# Mutating an antibody against a DUF370 protein

A phenylalanine on a loop of the target, a DUF370 domain-containing protein from Thermotogota, meets all three heavy-chain CDRs of the antibody Fv studied here. The surrounding site mixes hydrophobic patches with many lysines and arginines.

Target sequence: MDRVVNVGFESFVVKDRILAVLPVESSAVRRLKQLGMETGKIVNLTFGKRTKAILITNSGHVIFSFLPPKRIIEKLFRN

Starting antibody: VH: QVQLVQSGAEVKKPGASVKVSCKASGYTFTSYPIHWVRQAPGQGLEWMGYIDPENGATKYNEKFRGKATMTSDTSASTAYMELSSLRSDDTAVYYCARDDYGELFLYYWGQGTTVTVSS VL: DIVMTQSPSTLSASVGDRVTITCKASQDIYNFLAWYQQKPGKAPKLLISDATYLQSGVPSRFSGSGSGTEFTLTISSLQPDDFATYFCQQYFRTPPTFGQGTKLEIK

Predicted structure:
């Protein structure tokens, strides 16, 4: 029944479409941001707050989130 | 320890304004929006809106548009709510509260500020 | 706005009783429901988020259930400290809205 995760305010991400969760400091993030820009698949869900995590979807979208990666992981596995 | 400490009780006449403060401690003030909730005497809870201290963004319950103005001072770790053109039905306890990374449920609450509007 | 309706409005019970409070939403809110406890003169205290997720420090005798439009708060064995008013709250859509409250009184 719980098919979405709230990533802040009224923003929801479909759980089974999340491929990876990365800290913004991850060495891969710069290249992933560039790829998302080139493919037009950037989704900014920071609402003007600092980016703390990047989510990669199985559709190739790059989602920017202000939630810490640990917080997103907690939400994904909450019963 | 997360703490929200509100300013003291206020008694006002109709037509006046009041500014309630909410001083936060024990966490990074800019990481979480501060919400305001009203409780009239003997009544339930009514969400008024929030302010995000990181960028100053606000969201208001439409019922309070033009009545309430929410601001913050990041250097003082303090949120404010000003109520204008007070009427007797503005008499209530006003709470500030902190959410959980922009989710609209409220984990930490201030002690409440009673505003009494009487002629 | 999403209307939250609680039942009963007042509940009389004794220490040791199992009590149940129901909250109905006017539309599907999935699992985006919180429960709060409020004692006279005090701020509300969050008990449960996501309909079933018990907050840290809340006694295990409290539990939540439900999804969609109907939700239940259960206290498995009532203690003296549990006499208070209880509110449900949806946070699926802005404005988040509260139920009218259930006052739990000692019998």

All structures and binding effects below are computed, and none has been tested experimentally. Antibody residues carry H: (heavy) or L: (light), while target residues have no prefix. Numbering is sequential along each chain rather than following an antibody scheme.

## 1. H:S31D

H:S31, in CDR-H1, only grazes K49 and K52. For H:S31D, the model expects binding to rise over the starting design, and this mutant becomes the current lead.

The aspartate forms salt bridges with R50 and K52. A small, underused side chain beside a basic cluster probably gains from taking on the opposite charge.

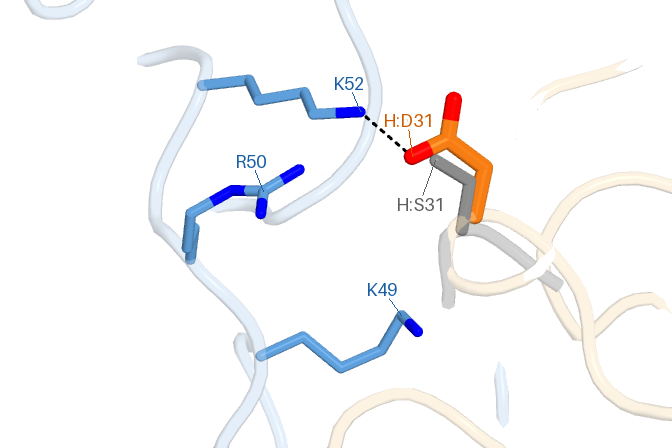
H:S31D with target K49, R50 and K52, showing the old side chain in gray, the new one in orange and target residues in blue. In every panel, a dashed line is a polar contact in that particular model; a bond that most other predictions lack is treated as absent in the text.

## 2. H:E103D and L:N31K

H:E103, in CDR-H3, rests against N6 and pairs with K75, while L:N31, in CDR-L1, contacts D2. Bearing H:E103D and L:N31K, the antibody is predicted to bind with about unchanged strength, so neither is kept.

H:D103 bridges to R71 and K75, and L:K31 pairs with D2 but lies near the positive K15. The salt bridges from H:E54 to R50 and from H:D100 to K75 disappear. Gains and losses may cancel.

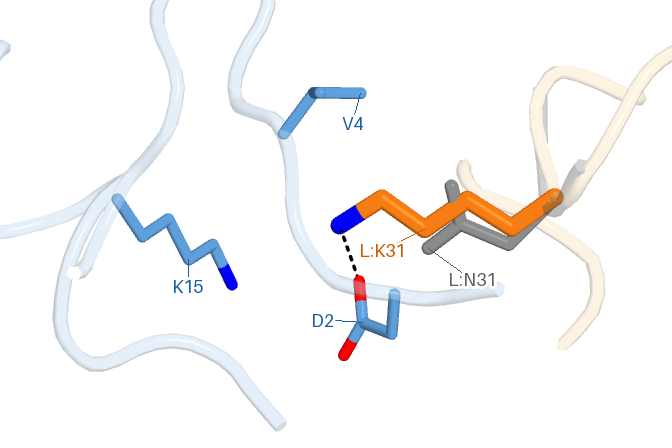
L:N31K with target D2, V4 and K15.

## 3. L:N31K and L:Y91H

L:N31K, beside D2, now comes with L:Y91H, at a CDR-L3 tyrosine that brushes N6. This mutant is predicted to bind far better and becomes the current lead.

L:K31 forms a salt bridge with D2 and a hydrogen bond to the V4 backbone, while L:H91 makes no lasting target contact. H:D100 loses K75, and L:F32 loses N6. The lysine may be better placed here, or the histidine may act indirectly, but neither can be credited alone.

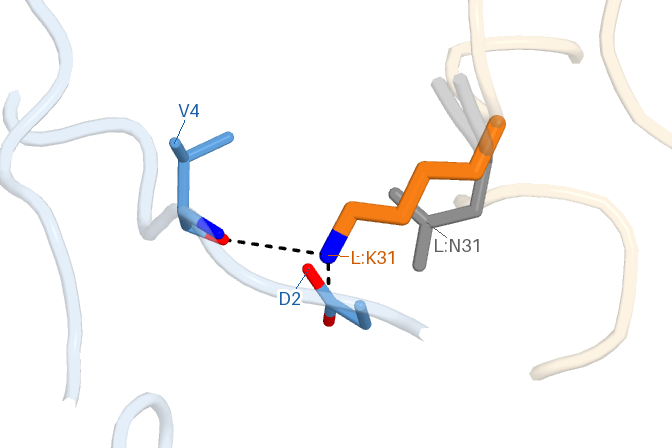
L:N31K with target D2 and V4.

## 4. H:N55D and L:F92D

H:N55, in CDR-H2, hydrogen-bonds to the backbone of F47 and G48, and L:F92, in CDR-L3, lies against F12. With both changed to aspartate, the predicted call is sharply reduced binding. The current lead stays.

The mutant cannot be placed reliably, so its contacts are unknown. Aspartate lacks both asparagine's hydrogen-bond donor and phenylalanine's nonpolar surface, and either loss could matter.

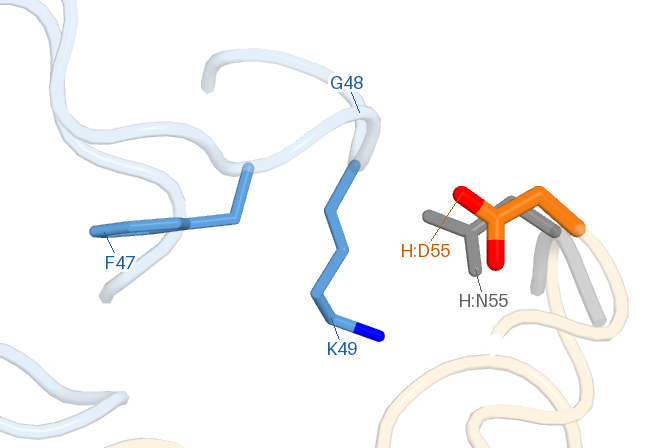
H:N55D, overlaid on the earlier design's pose, with target F47, G48 and K49.

## 5. H:D100E and L:F32Y

H:D100E lengthens the CDR-H3 acid paired with R71, and L:F32Y adds a hydroxyl to the CDR-L1 ring touching V4 and F12. The takeaway is that modeled binding deteriorates greatly, and both are dropped.

L:Y32 hydrogen-bonds to the V4 and N6 backbone, and new salt bridges appear elsewhere. However, H:E100 has no stable target partner, and H:P33 and H:Y50 both lose F9. The interface appears to shift, trading valuable packing for less useful polar contacts.

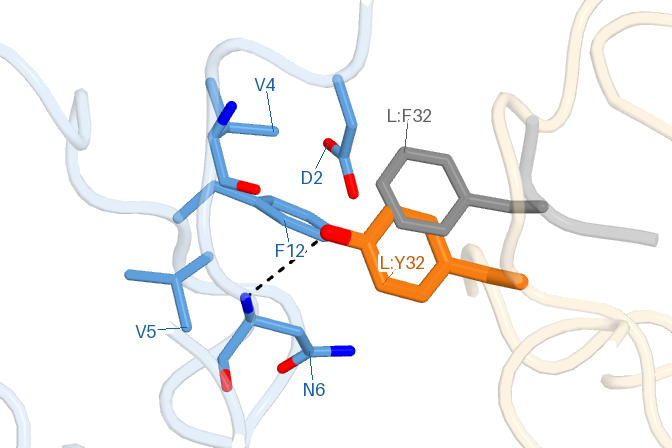
L:F32Y with target D2, V4, V5, N6 and F12.

## 6. H:G102K and L:F32W

H:G102, in CDR-H3, shares a backbone hydrogen bond with F9, and L:F32 covers V4 and F12. Bearing H:G102K and L:F32W, the antibody is expected to bind far less strongly, leaving the current lead in place.

No dependable bound structure emerges. Both mutations add bulk at the interface, so crowding is a plausible but unconfirmed cause.

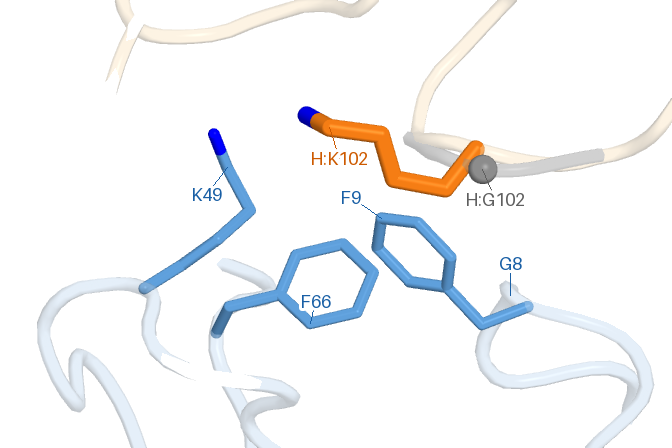
H:G102K with target G8, F9, K49 and F66.

## 7. H:F105Y

H:F105, in CDR-H3, has no persistent contact with the target. The H:F105Y mutant is predicted to bind about as well as the current lead and is not kept.

The tyrosine hydrogen-bonds to R71. That bond may only repay the cost of separating both groups from water.

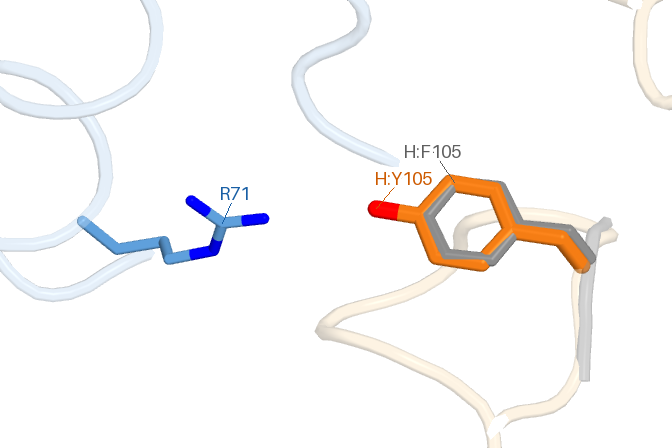
H:F105Y with target R71.

## 8. H:D100G and H:Y101R

H:D100 pairs with R71, and its neighbor H:Y101 nestles against F66, L67, P68 and R71. For H:D100G with H:Y101R, the model expects binding to fall steeply, and the pair is discarded.

The complex is too uncertain to read contacts from. Removing an acid and adding a base near R71 should be unfavorable, and losing the ring or loosening the loop could add to the cost.

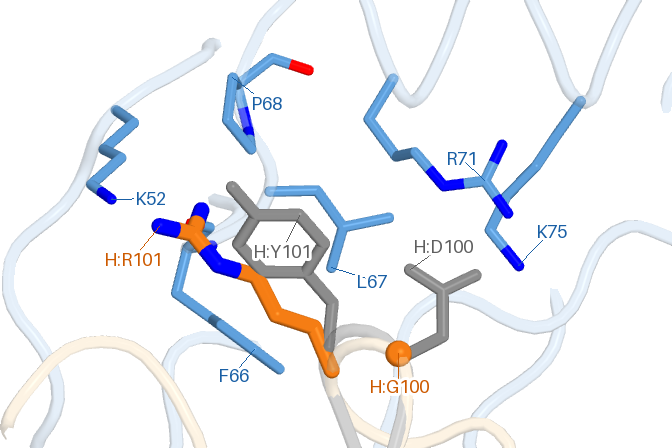
H:Y101R and H:D100G, overlaid on the earlier design's pose, with target K52, F66, L67, P68, R71 and K75.

## 9. H:D52S

H:D52, in CDR-H2, sits against K49 and forms a salt bridge with it. Bearing H:D52S, the antibody is predicted to bind far less strongly, so the aspartate stays.

Serine hardly reaches K49, and H:D31 also loses its bridge to K52. This single mutation suggests that H:D52 both holds K49 and helps align neighboring contacts.

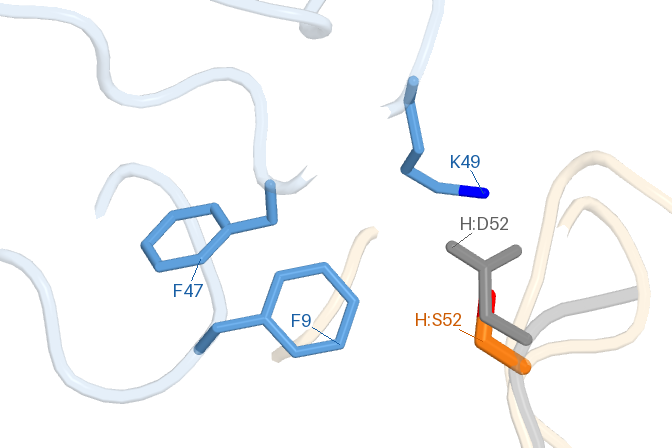
H:D52S with target F9, F47 and K49.

## 10. H:Y50L

H:Y50, also in CDR-H2, leans against F9. The H:Y50L mutant is computed to bind worse and is set aside.

Leucine only skims F9. Being hydrophobic seems insufficient here without the reach and flat face of an aromatic ring.

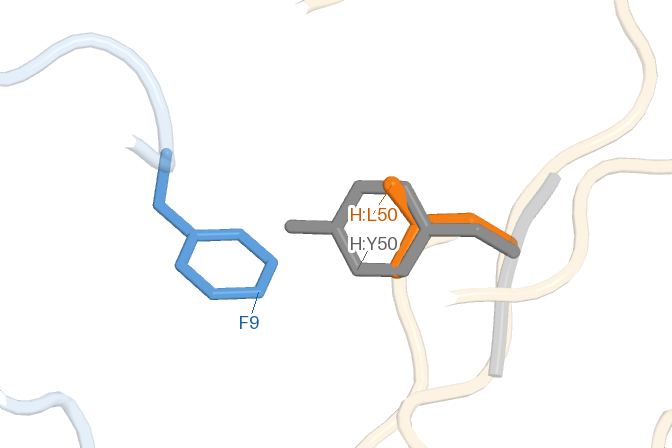
H:Y50L with target F9.

## 11. L:Y53D

L:Y53, in CDR-L2, lies along R78. For L:Y53D, the predicted call is reduced binding, and the tyrosine is retained.

The aspartate does form a salt bridge with R78, but the packing is gone. Because L:D50 already pairs with that arginine, a second acid probably offers less than the ring does.

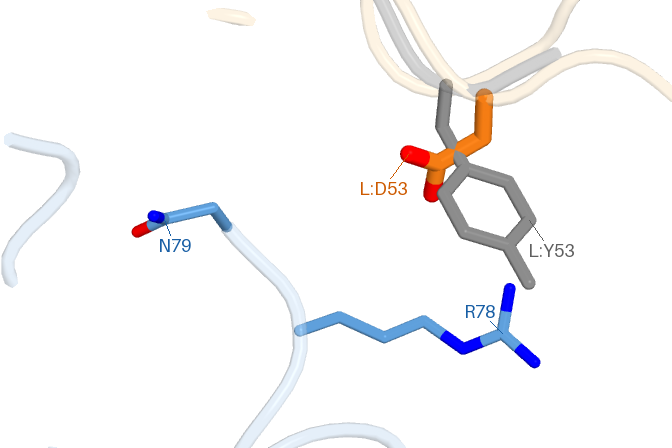
L:Y53D with target R78 and N79.

## 12. H:G102F and H:E103S

H:G102F replaces the glycine bonded to the F9 backbone, and H:E103S shortens the residue that engages N6 and K75. The takeaway is a large deterioration in predicted binding, so neither is kept.

H:F102 contacts G8, F9, K49 and F66, but the backbone bond is lost, and H:P33 and H:Y50 let go of F9. H:S103 offers only a hydrogen bond to K75. The new ring may displace F9 from its usual partners, though the missing charge could also contribute.

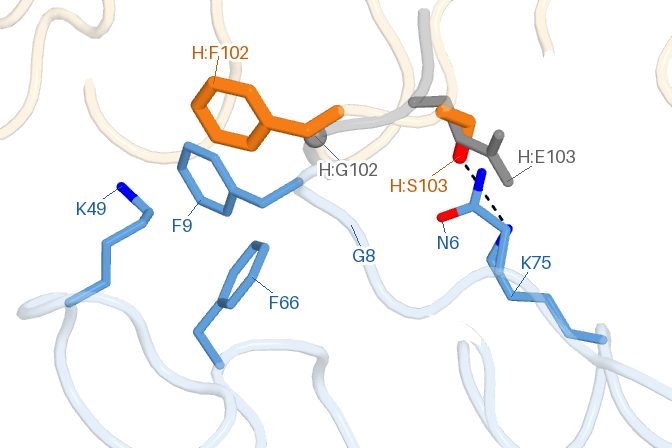
H:G102F and H:E103S with target N6, G8, F9, K49, F66 and K75.

## 13. H:P33A and H:Y107Q

H:P33, in CDR-H1, touches F9, whereas H:Y107, in CDR-H3, has no regular target partner. For H:P33A with H:Y107Q, the model expects binding to rise, making this the current lead.

Alanine still touches F9, and glutamine gains no partner, so the contacts do not explain the improvement. Either mutation might subtly alter loop shape.

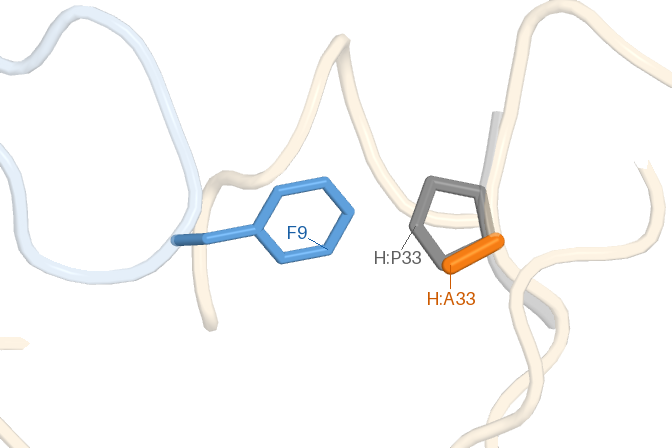
H:P33A with target F9.

## 14. L:F32V

L:F32 spans V4 and F12. Bearing L:F32V, the antibody is expected to bind less strongly, and the current lead stands.

Valine maintains neither contact. It is probably too short to reach this hydrophobic patch.

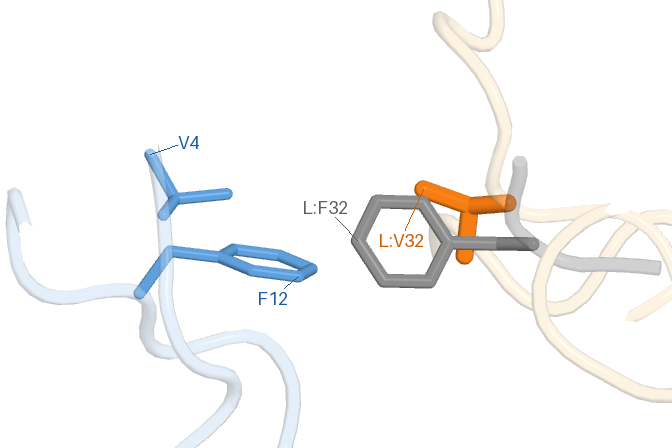
L:F32V with target V4 and F12.

## 15. H:D100Q

H:D100Q puts a neutral amide in place of the acid paired with R71. The mutant is predicted to bind worse and is dropped.

Glutamine rests against R71 without a salt bridge. H:E103 picks up that pairing but loses its hydrogen bond to N6. With mutants 5 and 8, this suggests that H:100 favors a short, negative side chain.

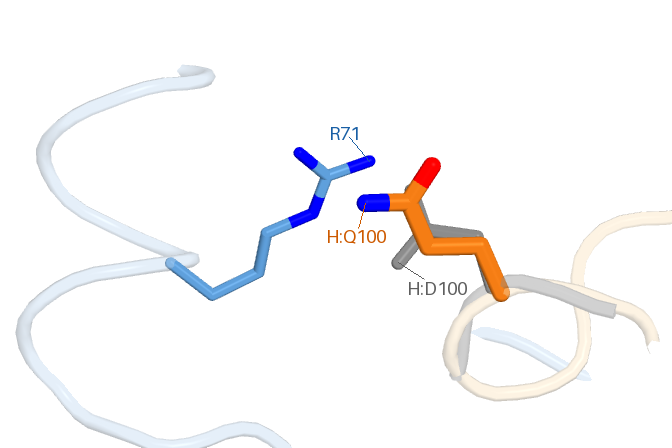
H:D100Q with target R71.

## 16. H:E54D and H:Y101N

H:E54, in CDR-H2, pairs with K49 and hydrogen-bonds to the R50 backbone, while H:Y101 covers F66, L67, P68 and R71. For H:E54D with H:Y101N, the predicted call is greatly reduced binding, and neither is kept.

H:D54 holds K49 but loses the R50 bond. H:N101 touches L67 and hydrogen-bonds to R71, giving up F66 and P68. Both smaller residues seem to lack reach, and their effects cannot be separated.

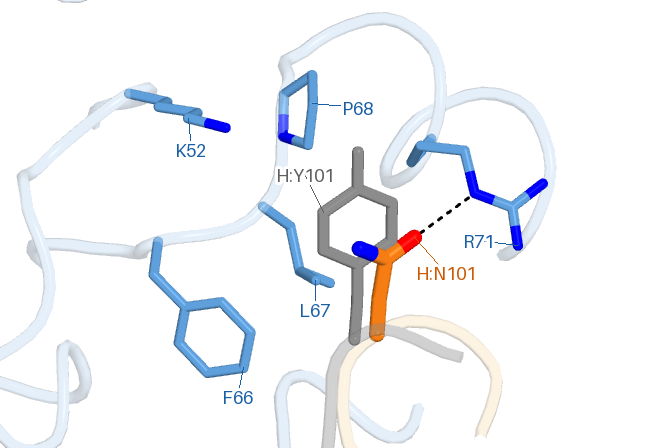
H:Y101N with target K52, F66, L67, P68 and R71.

## What this target wants from a binder

Mutant 13 is the best design overall. It carries H:S31D, H:P33A, H:Y107Q, L:N31K and L:Y91H, and is predicted to bind far better than the start, with a confidently modeled interface.

Final antibody: VH: QVQLVQSGAEVKKPGASVKVSCKASGYTFTDYAIHWVRQAPGQGLEWMGYIDPENGATKYNEKFRGKATMTSDTSASTAYMELSSLRSDDTAVYYCARDDYGELFLQYWGQGTTVTVSS VL: DIVMTQSPSTLSASVGDRVTITCKASQDIYKFLAWYQQKPGKAPKLLISDATYLQSGVPSRFSGSGSGTEFTLTISSLQPDDFATYFCQQHFRTPPTFGQGTKLEIK

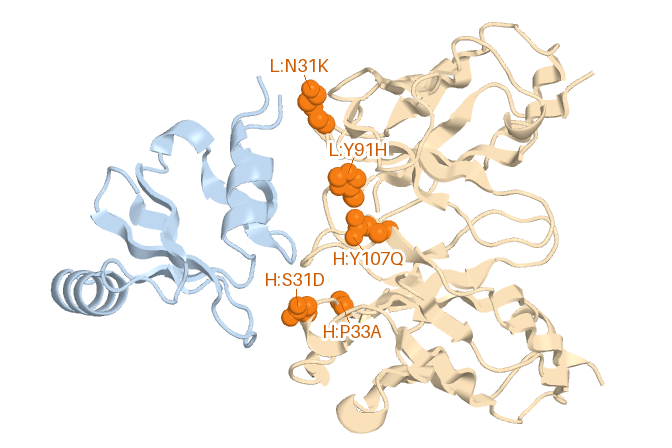
The whole final complex, with the target pale blue, the antibody pale orange and side chains that differ from the start as orange spheres.

The predictions favor well-placed acids facing the basic residues: H:D31, H:D52 and H:E54 around K49, R50 and K52, then H:D100 at R71 and H:E103 at K75. Single mutations support H:D31, H:D52 and H:D100 most directly.

They also favor aromatic rings: H:Y50 on F9, L:F32 on V4 and F12, and L:Y53 on R78. Paired mutations suggest the same for H:Y101 on F66 through P68 and for L:F92 on F12. Near F9, the best model has small residues, H:A33 and H:G102. Lysine at L:31, facing D2, is favored together with L:Y91H, although its salt bridge is absent from the final model.

The predictions argue against shrinking these rings, neutralizing these acids and, less certainly, adding bulk at H:102. They give little reason to accept a new salt bridge or hydrogen bond at the price of existing packing, especially around F9.